# A nanobody against a Bacillus MinD family ATPase domain protein

The target is a MinD family ATPase domain protein from Bacillus, possibly a single domain of it: MEYTTTCNLELSERFDYVTIDLEKQFFCIDVVNLQSNTAVLKISINLEKDETMVEGNIIQYDTLYIDTLLQGLKCIAQTCIDRNLRNQEELFAFLEEN

The starting binder is a 124-residue nanobody: DVQLVESGGGLVQPGGSLRLSCAASGFTFSLRGMSWFRQAPGKEREFIGAISWYGPETYYAVSEKGRFTISRDNSKNTLYLQMNSLRPEDTAVYYCAAGYPLAVGTSAEDYKYWGQGTLVTVSS

Here is the predicted structure of the unmutated complex.
Amino acid sequence: MEYTTTCNLELSERFDYVTIDLEKQFFCIDVVNLQSNTAVLKISINLEKDETMVEGNIIQYDTLYIDTLLQGLKCIAQTCIDRNLRNQEELFAFLEEN
Amino acid sequence: DVQLVESGGGLVQPGGSLRLSCAASGFTFSLRGMSWFRQAPGKEREFIGAISWYGPETYYAVSEKGRFTISRDNSKNTLYLQMNSLRPEDTAVYYCAAGYPLAVGTSAEDYKYWGQGTLVTVSS
Repeated sequence: MEYTTTCNLELSERFDYVTIDLEKQFFCIDVVNLQSNTAVLKISINLEKDETMVEGNIIQYDTLYIDTLLQGLKCIAQTCIDRNLRNQEELFAFLEEN
Repeated sequence: DVQLVESGGGLVQPGGSLRLSCAASGFTFSLRGMSWFRQAPGKEREFIGAISWYGPETYYAVSEKGRFTISRDNSKNTLYLQMNSLRPEDTAVYYCAAGYPLAVGTSAEDYKYWGQGTLVTVSS
């Protein structure tokens, strides 16, 4: 029986794109715990160089979970480029409409 | 208009199975974590499980492990709950919930939209 084997942290999270730099294709994302409203991971993505960095206590996360998360975050970052979304407010307005 | 409409509830015998559906409209289904909660008469609303926006990852309350399976079909904007080995204690109104954009969680406060619920009664 296949279920998510474990995310044993309090899973209540939001992903904030705190830096969107379309010209450098560089993005910083905070993984925010919704109950504490604090960033628990900080993720950097450079789409031009195909580089990612994850800062924080990654031990709480399964490796497959992190890989899946990074792919999703890159897809959103590419959307920012394709739709010329220059900040989080524009991104979230787009996501709410779509 | 945003809508979440649960269906599939009904009367079932102990040990039986039931599949709930939640049809979503009015928002981008694939960008939101989705969840099932339930509320039995006289009790507080209880988290059952959630499924992420960014993959097939699912999360379940410890009490439900092994009996319930959450799935989603983004092409149909539909969330599912498969319930097996049902017990009288599973009798409740079952609610579908949709998260904020790019969010998923295990608490009711993590969810922006709610359905009106579907009644499941497990009785002989």

The site has a strand, running through target Ser12 to Phe15, and a helical surface that includes target Tyr65, Leu69, Ile76, Phe92 and Leu95. The nanobody's CDR3 loop pairs with the strand and reaches across to the helices. CDR2 lies by target Phe15 and Tyr65, and CDR1 meets the target's C-terminal end. Numbering is sequential along each chain and follows no antibody scheme.

All structures and binding outcomes here are computed, not measured. Each variant is made from, and compared with, the parent sequence, meaning the best design so far.

## The CDR2 edge and the CDR3 loop

Q: In the computational model, does Glu57Gly tighten or loosen the complex?

A: It tightens the modelled complex. Glu57, in CDR2, rests against target Tyr65, whereas glycine makes no lasting contact. Binder Pro56 now meets that tyrosine, binder Tyr54 loses its hold on it, and binder Pro101 gains target Phe92. Glycine may let the loop settle more comfortably, though this exchange of contacts does not clearly explain the gain. The swap joins the parent sequence.

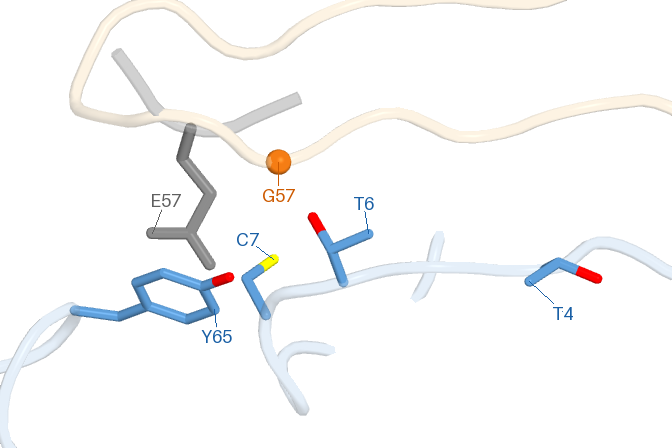
Glu57Gly near target Thr4, Thr6, Cys7 and Tyr65, with the old side chain gray, the new residue orange and the target's residues blue. The close-ups each come from a single predicted structure, whose polar contacts are dashed; a bond that most other predictions lack is treated as absent in the text.

Q: Can you tell me whether Pro101Arg/Leu102Gly improves or worsens predicted binding?

A: It worsens it greatly. In CDR3, Pro101 lies against target Phe92, Leu95 and Glu96, while Leu102 nestles among target Tyr17, Ile76, Phe92 and Leu95. The variant cannot be placed reliably on the target. Adding a charge and removing a greasy side chain could each spoil this largely hydrophobic patch.

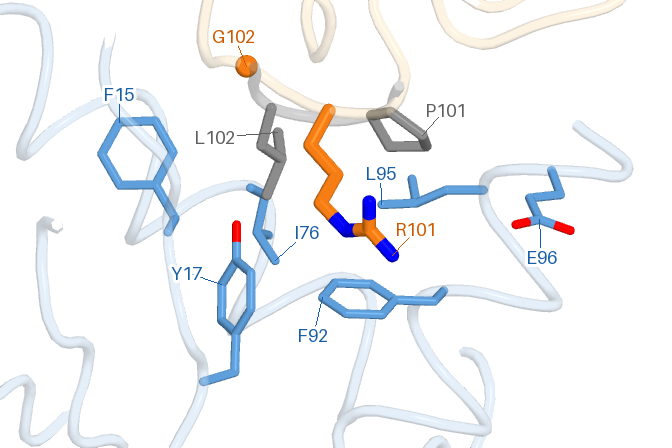
Pro101Arg/Leu102Gly with target Tyr17, Ile76, Phe92, Leu95 and Glu96.

Q: What is your verdict on Gly105Met/Lys112Asn: a help, a hindrance, or neither?

A: A large predicted hindrance. Binder Gly105 only grazes target Ser12 and Leu34, and binder Lys112 forms a salt bridge with target Glu96. With both CDR3 residues replaced, no dependable complex emerges. Methionine may crowd the strand, and asparagine lacks the charge for the bridge, but their effects are not separated here.

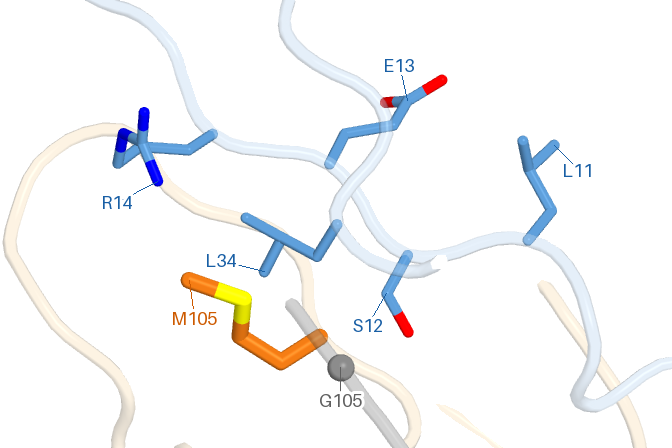
Gly105Met beside target Leu11 to Arg14 and Leu34.

## The helical rim and the strand

Q: What happens to binding in the Thr28Lys/Pro56Leu variant?

A: It is predicted to go down. In CDR1, Thr28 hydrogen-bonds to the backbone of target Asn98, whereas lysine merely leans on that residue. In CDR2, leucine extends proline's contact with target Tyr65 to Leu64 and Thr68, but the nanobody shifts and its Pro101 leaves target Phe92. The extra local packing apparently does not repay these losses.

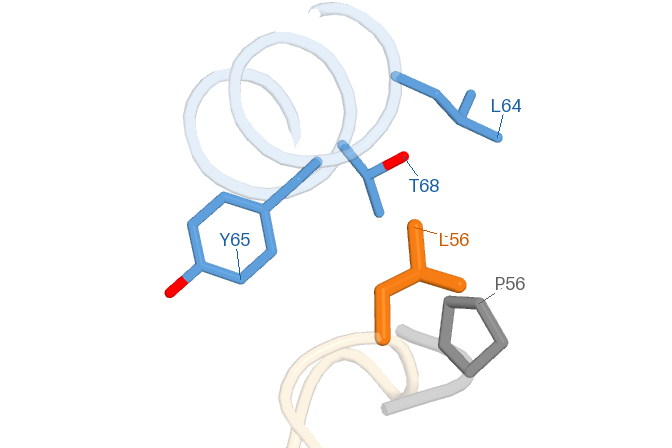
Pro56Leu with target Leu64, Tyr65 and Thr68.

Q: Briefly: Gly105Leu and binding?

A: It severely impairs predicted binding. Glycine sits lightly beside target Ser12 and Leu34, and with leucine the model finds no convincing fit. This CDR3 position probably needs glycine's small size or backbone freedom, which would also fit the methionine variant.

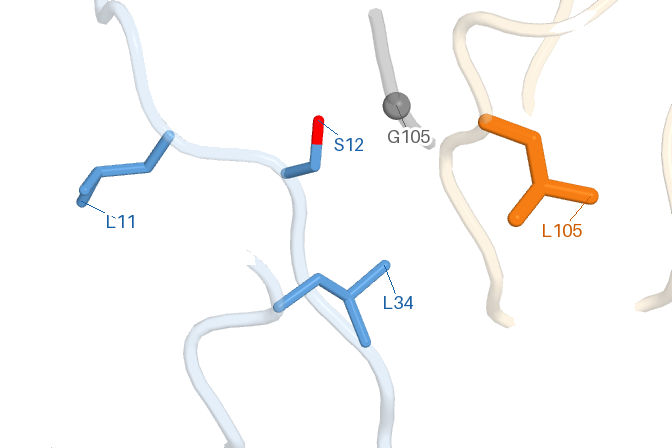
Gly105Leu beside target Leu11, Ser12 and Leu34.

Q: Does Leu31Tyr/Pro56Gly tighten or loosen the modelled complex?

A: It tightens it. Leu31, in CDR1, only brushes target Ile76 and Leu95, while tyrosine packs against both and reaches Phe94 and Asn98. Gly56 gives up proline's contact with target Tyr65, and binder Tyr54 regains its packing and hydrogen bond there, releasing target Glu13. The broader ring and a more flexible CDR2 could each contribute. Both swaps are carried forward.

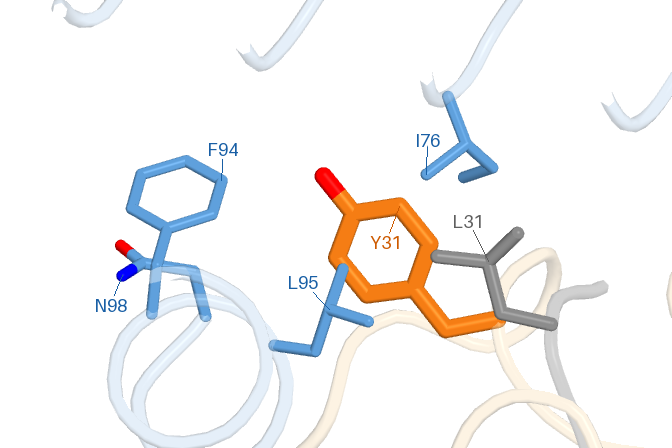
Leu31Tyr with target Ile76, Phe94, Leu95 and Asn98.

## The base and middle of CDR3

Q: Would you expect Tyr113Arg to improve or worsen binding?

A: It worsens predicted binding. Neither residue keeps a steady hold on the target from this end of CDR3, and binder Thr106 and Asp110 actually gain contacts. The contacts therefore do not explain the result; perhaps tyrosine supports the loop's shape.

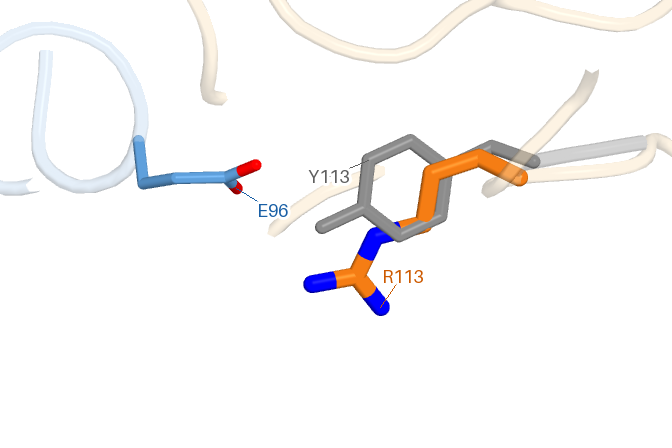
Tyr113Arg with target Glu96.

Q: Is Leu102Asp a help, a hindrance, or neither?

A: A major hindrance, by prediction. Leucine occupies the pocket lined by target Tyr17, Ile76, Phe92 and Leu95, while its backbone hydrogen-bonds to target Phe15. Aspartate leaves the binding arrangement uncertain. It probably fills the pocket poorly, and burying its charge would cost favorable interactions with water.

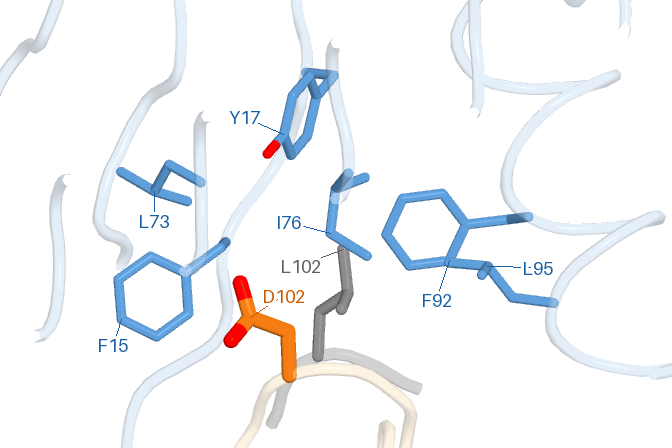
Leu102Asp, laid onto the parent's pose, among target Phe15, Tyr17, Ile76, Phe92 and Leu95.

## Across the helical face

Q: Where does binding go with Tyr31Val/Tyr54Asn?

A: Far down, the model predicts. Of the contacts made by binder Tyr31, valine keeps only target Leu95. Binder Tyr54 spans target Phe15, Tyr65, Thr68 and Leu69, whereas asparagine holds only Thr68, through packing and a hydrogen bond to its backbone. The nanobody also shifts. Losing broad aromatic surfaces from both loops is the likely cause.

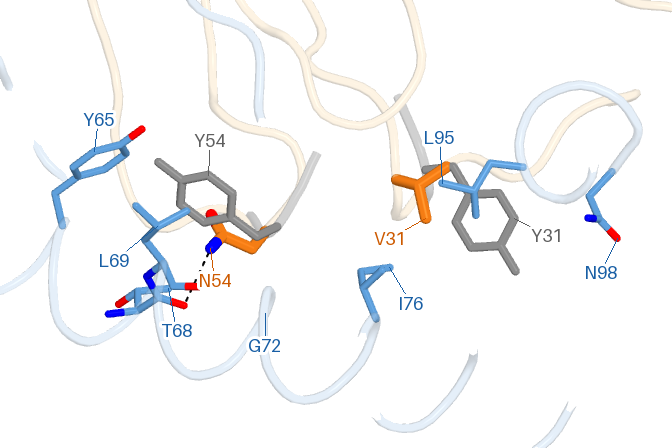
Tyr31Val/Tyr54Asn with target Tyr65, Thr68, Leu69, Ile76 and Leu95.

Q: In short: Thr58Ile/Leu102Ala and binding?

A: Computed binding is badly impaired. Thr58, in CDR2, has no regular target partner, whereas Leu102 fills the hydrophobic pocket. The variant has no trustworthy placement. Suspicion falls on alanine, which is nonpolar but probably too short, although this pair does not isolate it.

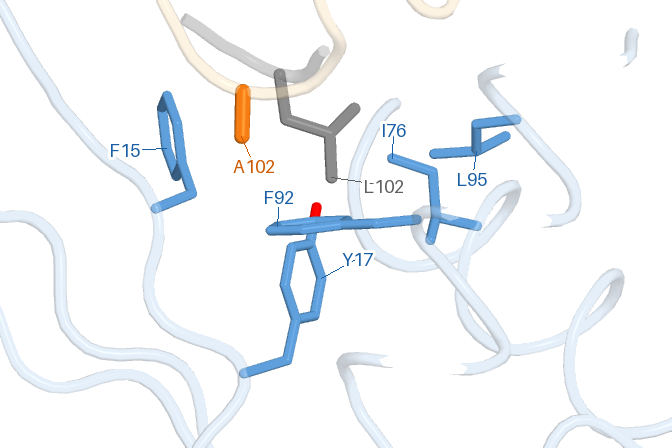
Leu102Ala among target Phe15, Tyr17, Ile76, Phe92 and Leu95.

Q: In the model, is the complex tighter or looser with Thr28Arg/Asp110Ser?

A: The modelled complex is looser. Arg28 trades threonine's hydrogen bonding to target Asn98 for a salt bridge with Glu97, a hydrogen bond to the Phe94 backbone, and packing against Phe94 and Leu95. Meanwhile binder Tyr31 loses target Phe94 and Asn98, and Ser110, in CDR3, drops aspartate's hydrogen bond to target Ser12. Arginine may be competing with its neighbor, or the lost strand contact may matter more.

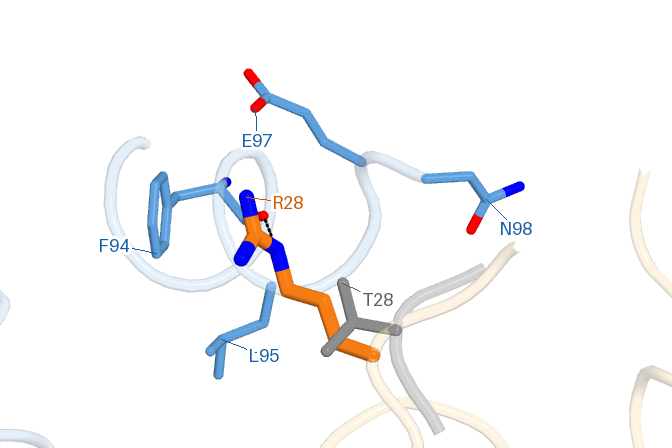
Thr28Arg with target Phe94, Leu95, Glu97 and Asn98.

Q: Can you say whether Trp53Ser improves or worsens binding?

A: It worsens predicted binding sharply. This CDR2 tryptophan bridges target Phe15 on the strand and Gly72, Leu73 and Ile76 on the helix. Serine holds none of them, and binder Tyr54 loses target Tyr65 and Thr68. The large ring seems both to fill the space over target Gly72 and to position its neighbor.

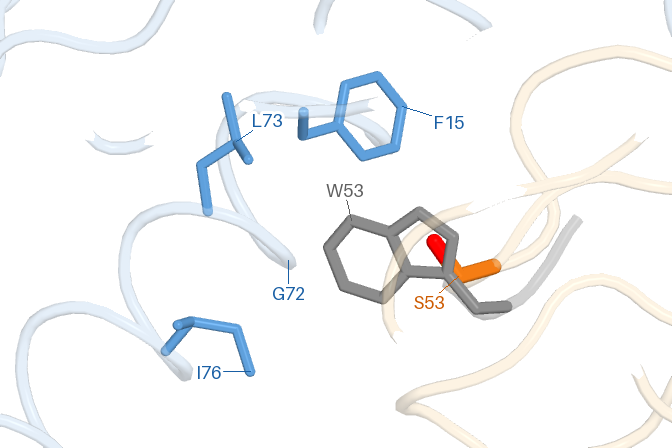
Trp53Ser with target Phe15, Gly72, Leu73 and Ile76.

Q: And your verdict on Trp53Leu: help, hindrance, or neither?

A: A predicted hindrance, though milder than serine. Leucine keeps target Phe15 but loses the helix. Binder Tyr54 slips off target Phe15, and binder Tyr31 off target Phe94 and Asn98. Hydrophobicity appears to do part of the job, with tryptophan's breadth doing the rest.

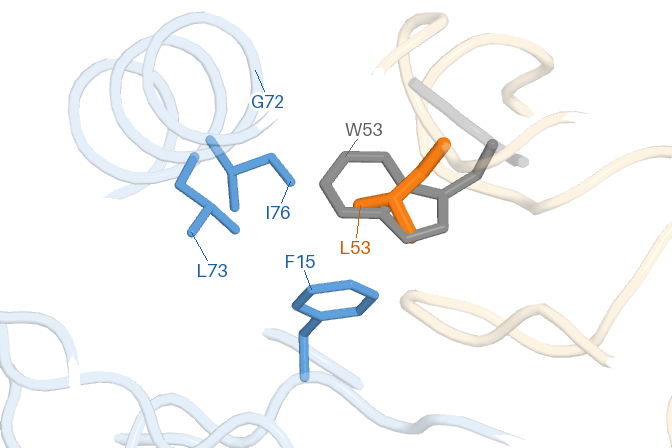
Trp53Leu with target Phe15, Gly72, Leu73 and Ile76.

## The pocket and its surroundings

Q: What happens to binding with Leu102Phe/Gly105Leu?

A: It is expected to fall steeply. The parent has leucine in the pocket and glycine skimming target Leu11 and Ser12. Enlarging both leaves the model unsure where the nanobody sits. Gly105Leu did that alone in an earlier parent, so this variant says little about phenylalanine.

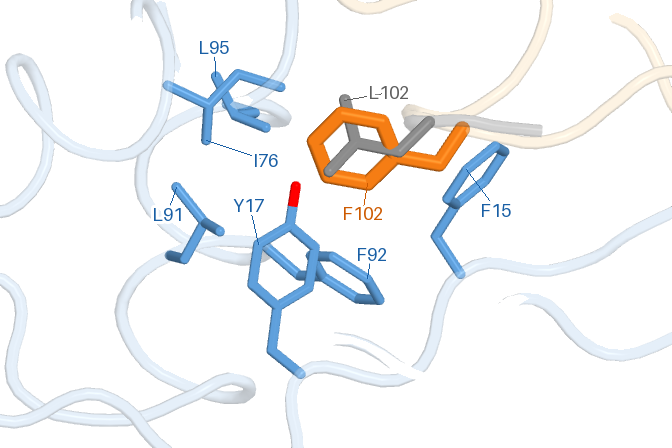
Leu102Phe among target Phe15, Tyr17, Ile76, Leu91, Phe92 and Leu95.

Q: Briefly: Tyr31Phe/Tyr54Leu and binding?

A: The pair impairs predicted binding. Phe31 keeps target Ile76 and Leu95 but loses Phe94 and Asn98. Leu54 lies against target Thr68, Leu69 and Gly72, giving up Phe15 and Tyr65, hydrogen bond included. Both replacements are hydrophobic, so tyrosine's reach or hydroxyl probably matters at one or both positions.

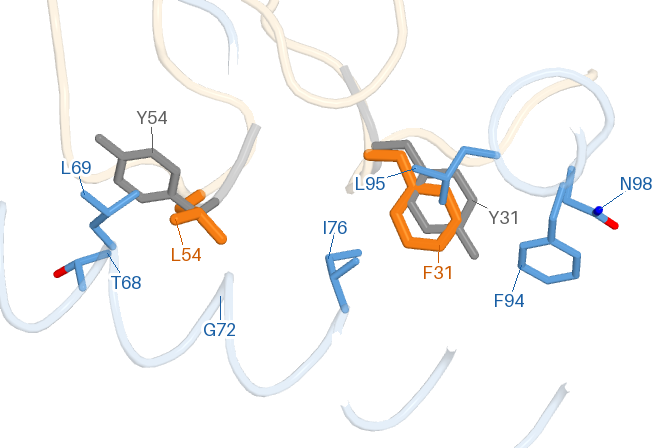
Tyr31Phe/Tyr54Leu with target Thr68, Leu69, Gly72, Ile76, Phe94 and Leu95.

Q: Does Pro101Arg/Leu102Phe tighten or loosen the computed complex?

A: It loosens it drastically. The parent's proline and leucine share target Phe92 and Leu95, and their replacements yield no reliable structure for the complex. Arginine might seem a good partner for nearby target Glu96, but any attraction fails to rescue this bulkier pair.

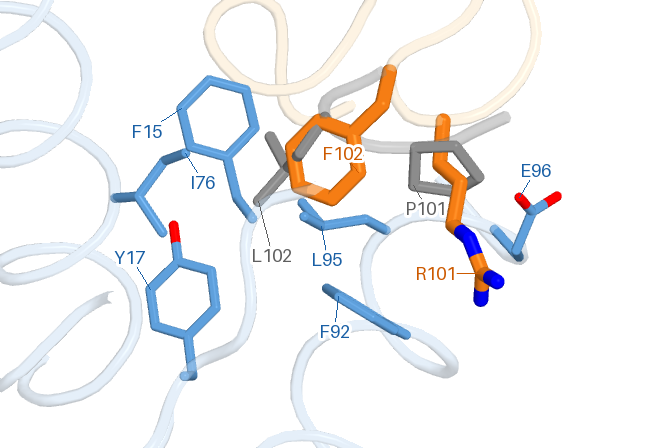
Pro101Arg/Leu102Phe with target Tyr17, Ile76, Phe92, Leu95 and Glu96.

Q: Does Leu102Phe alone improve or worsen binding?

A: It greatly worsens predicted binding. Leucine's seat among target Tyr17, Ile76, Phe92 and Leu95 gives way to an unresolved interface. Taken with the glycine, alanine and aspartate variants, this suggests a pocket that selects for shape as well as hydrophobicity, with too little room for a rigid ring.

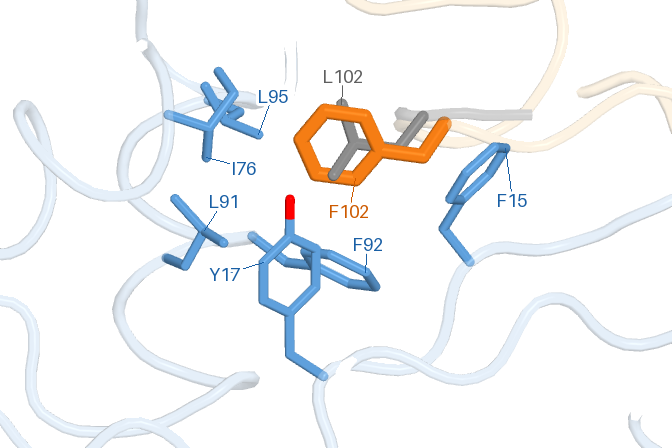
Leu102Phe with target Phe15, Tyr17, Ile76, Leu91, Phe92 and Leu95.

Q: How would you judge Thr58Ile/Ala103Arg: a help, a hindrance, or neither?

A: A predicted help. Ile58 lightly meets the target's N-terminal residues Glu2 to Thr5, where threonine had no steady contact. In CDR3, Ala103 rests on target Arg14, whereas arginine reaches target Leu34, and binder Lys112 adds packing against target Glu96. Arginine also brings a positive charge near target Arg14, which is normally unfavorable. Added packing may outweigh that, but neither swap can take sole credit. Both are kept.

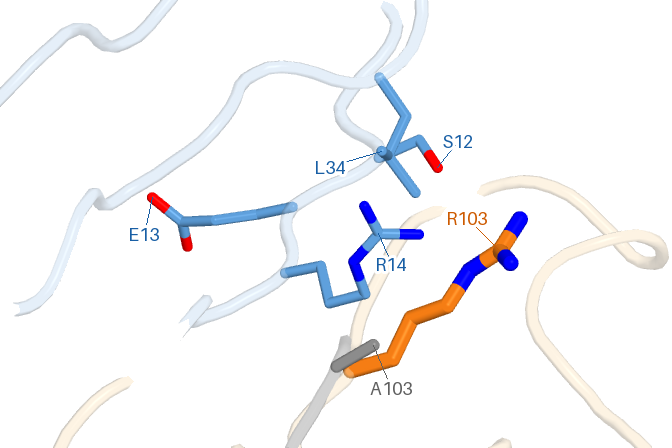
Ala103Arg with target Ser12, Glu13, Arg14 and Leu34.

## The whole interface

The best design carries Leu31Tyr/Pro56Gly/Glu57Gly/Thr58Ile/Ala103Arg. Its interface is modelled with confidence, and it is predicted to bind far better than the start.

Its sequence is: DVQLVESGGGLVQPGGSLRLSCAASGFTFSYRGMSWFRQAPGKEREFIGAISWYGGGIYYAVSEKGRFTISRDNSKNTLYLQMNSLRPEDTAVYYCAAGYPLRVGTSAEDYKYWGQGTLVTVSS

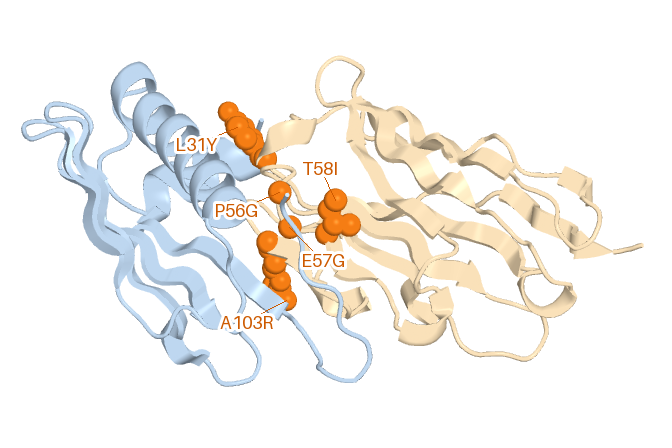
The final complex, with the target pale blue, the binder pale orange and side chains that differ from the start as orange spheres.

In CDR3, the predictions favor a loop that pairs with the target's strand edge, through backbone hydrogen bonds from binder Leu102, Val104 and Thr106 to target Phe15, Glu13 and Leu11. Single swaps support keeping leucine at 102, glycine at 105 and, for less obvious reasons, tyrosine at 113. Binder Pro101, Asp110 and Lys112 also look worth keeping, though they were changed only in pairs.

Against the helices, the predictions favor broad aromatic side chains on the binder: tryptophan at 53 most clearly, and tyrosines at 31 and 54, with Thr28 holding the target's C terminus. Glycine is favored at binder position 57, while Gly56, Ile58 and Arg103 have support only as members of pairs.

The predictions argue against charge, shortening or a ring at binder position 102, bulk at 105, and smaller side chains in place of the aromatics. They also disfavor longer side chains at the rim when the new contacts come at the expense of existing ones.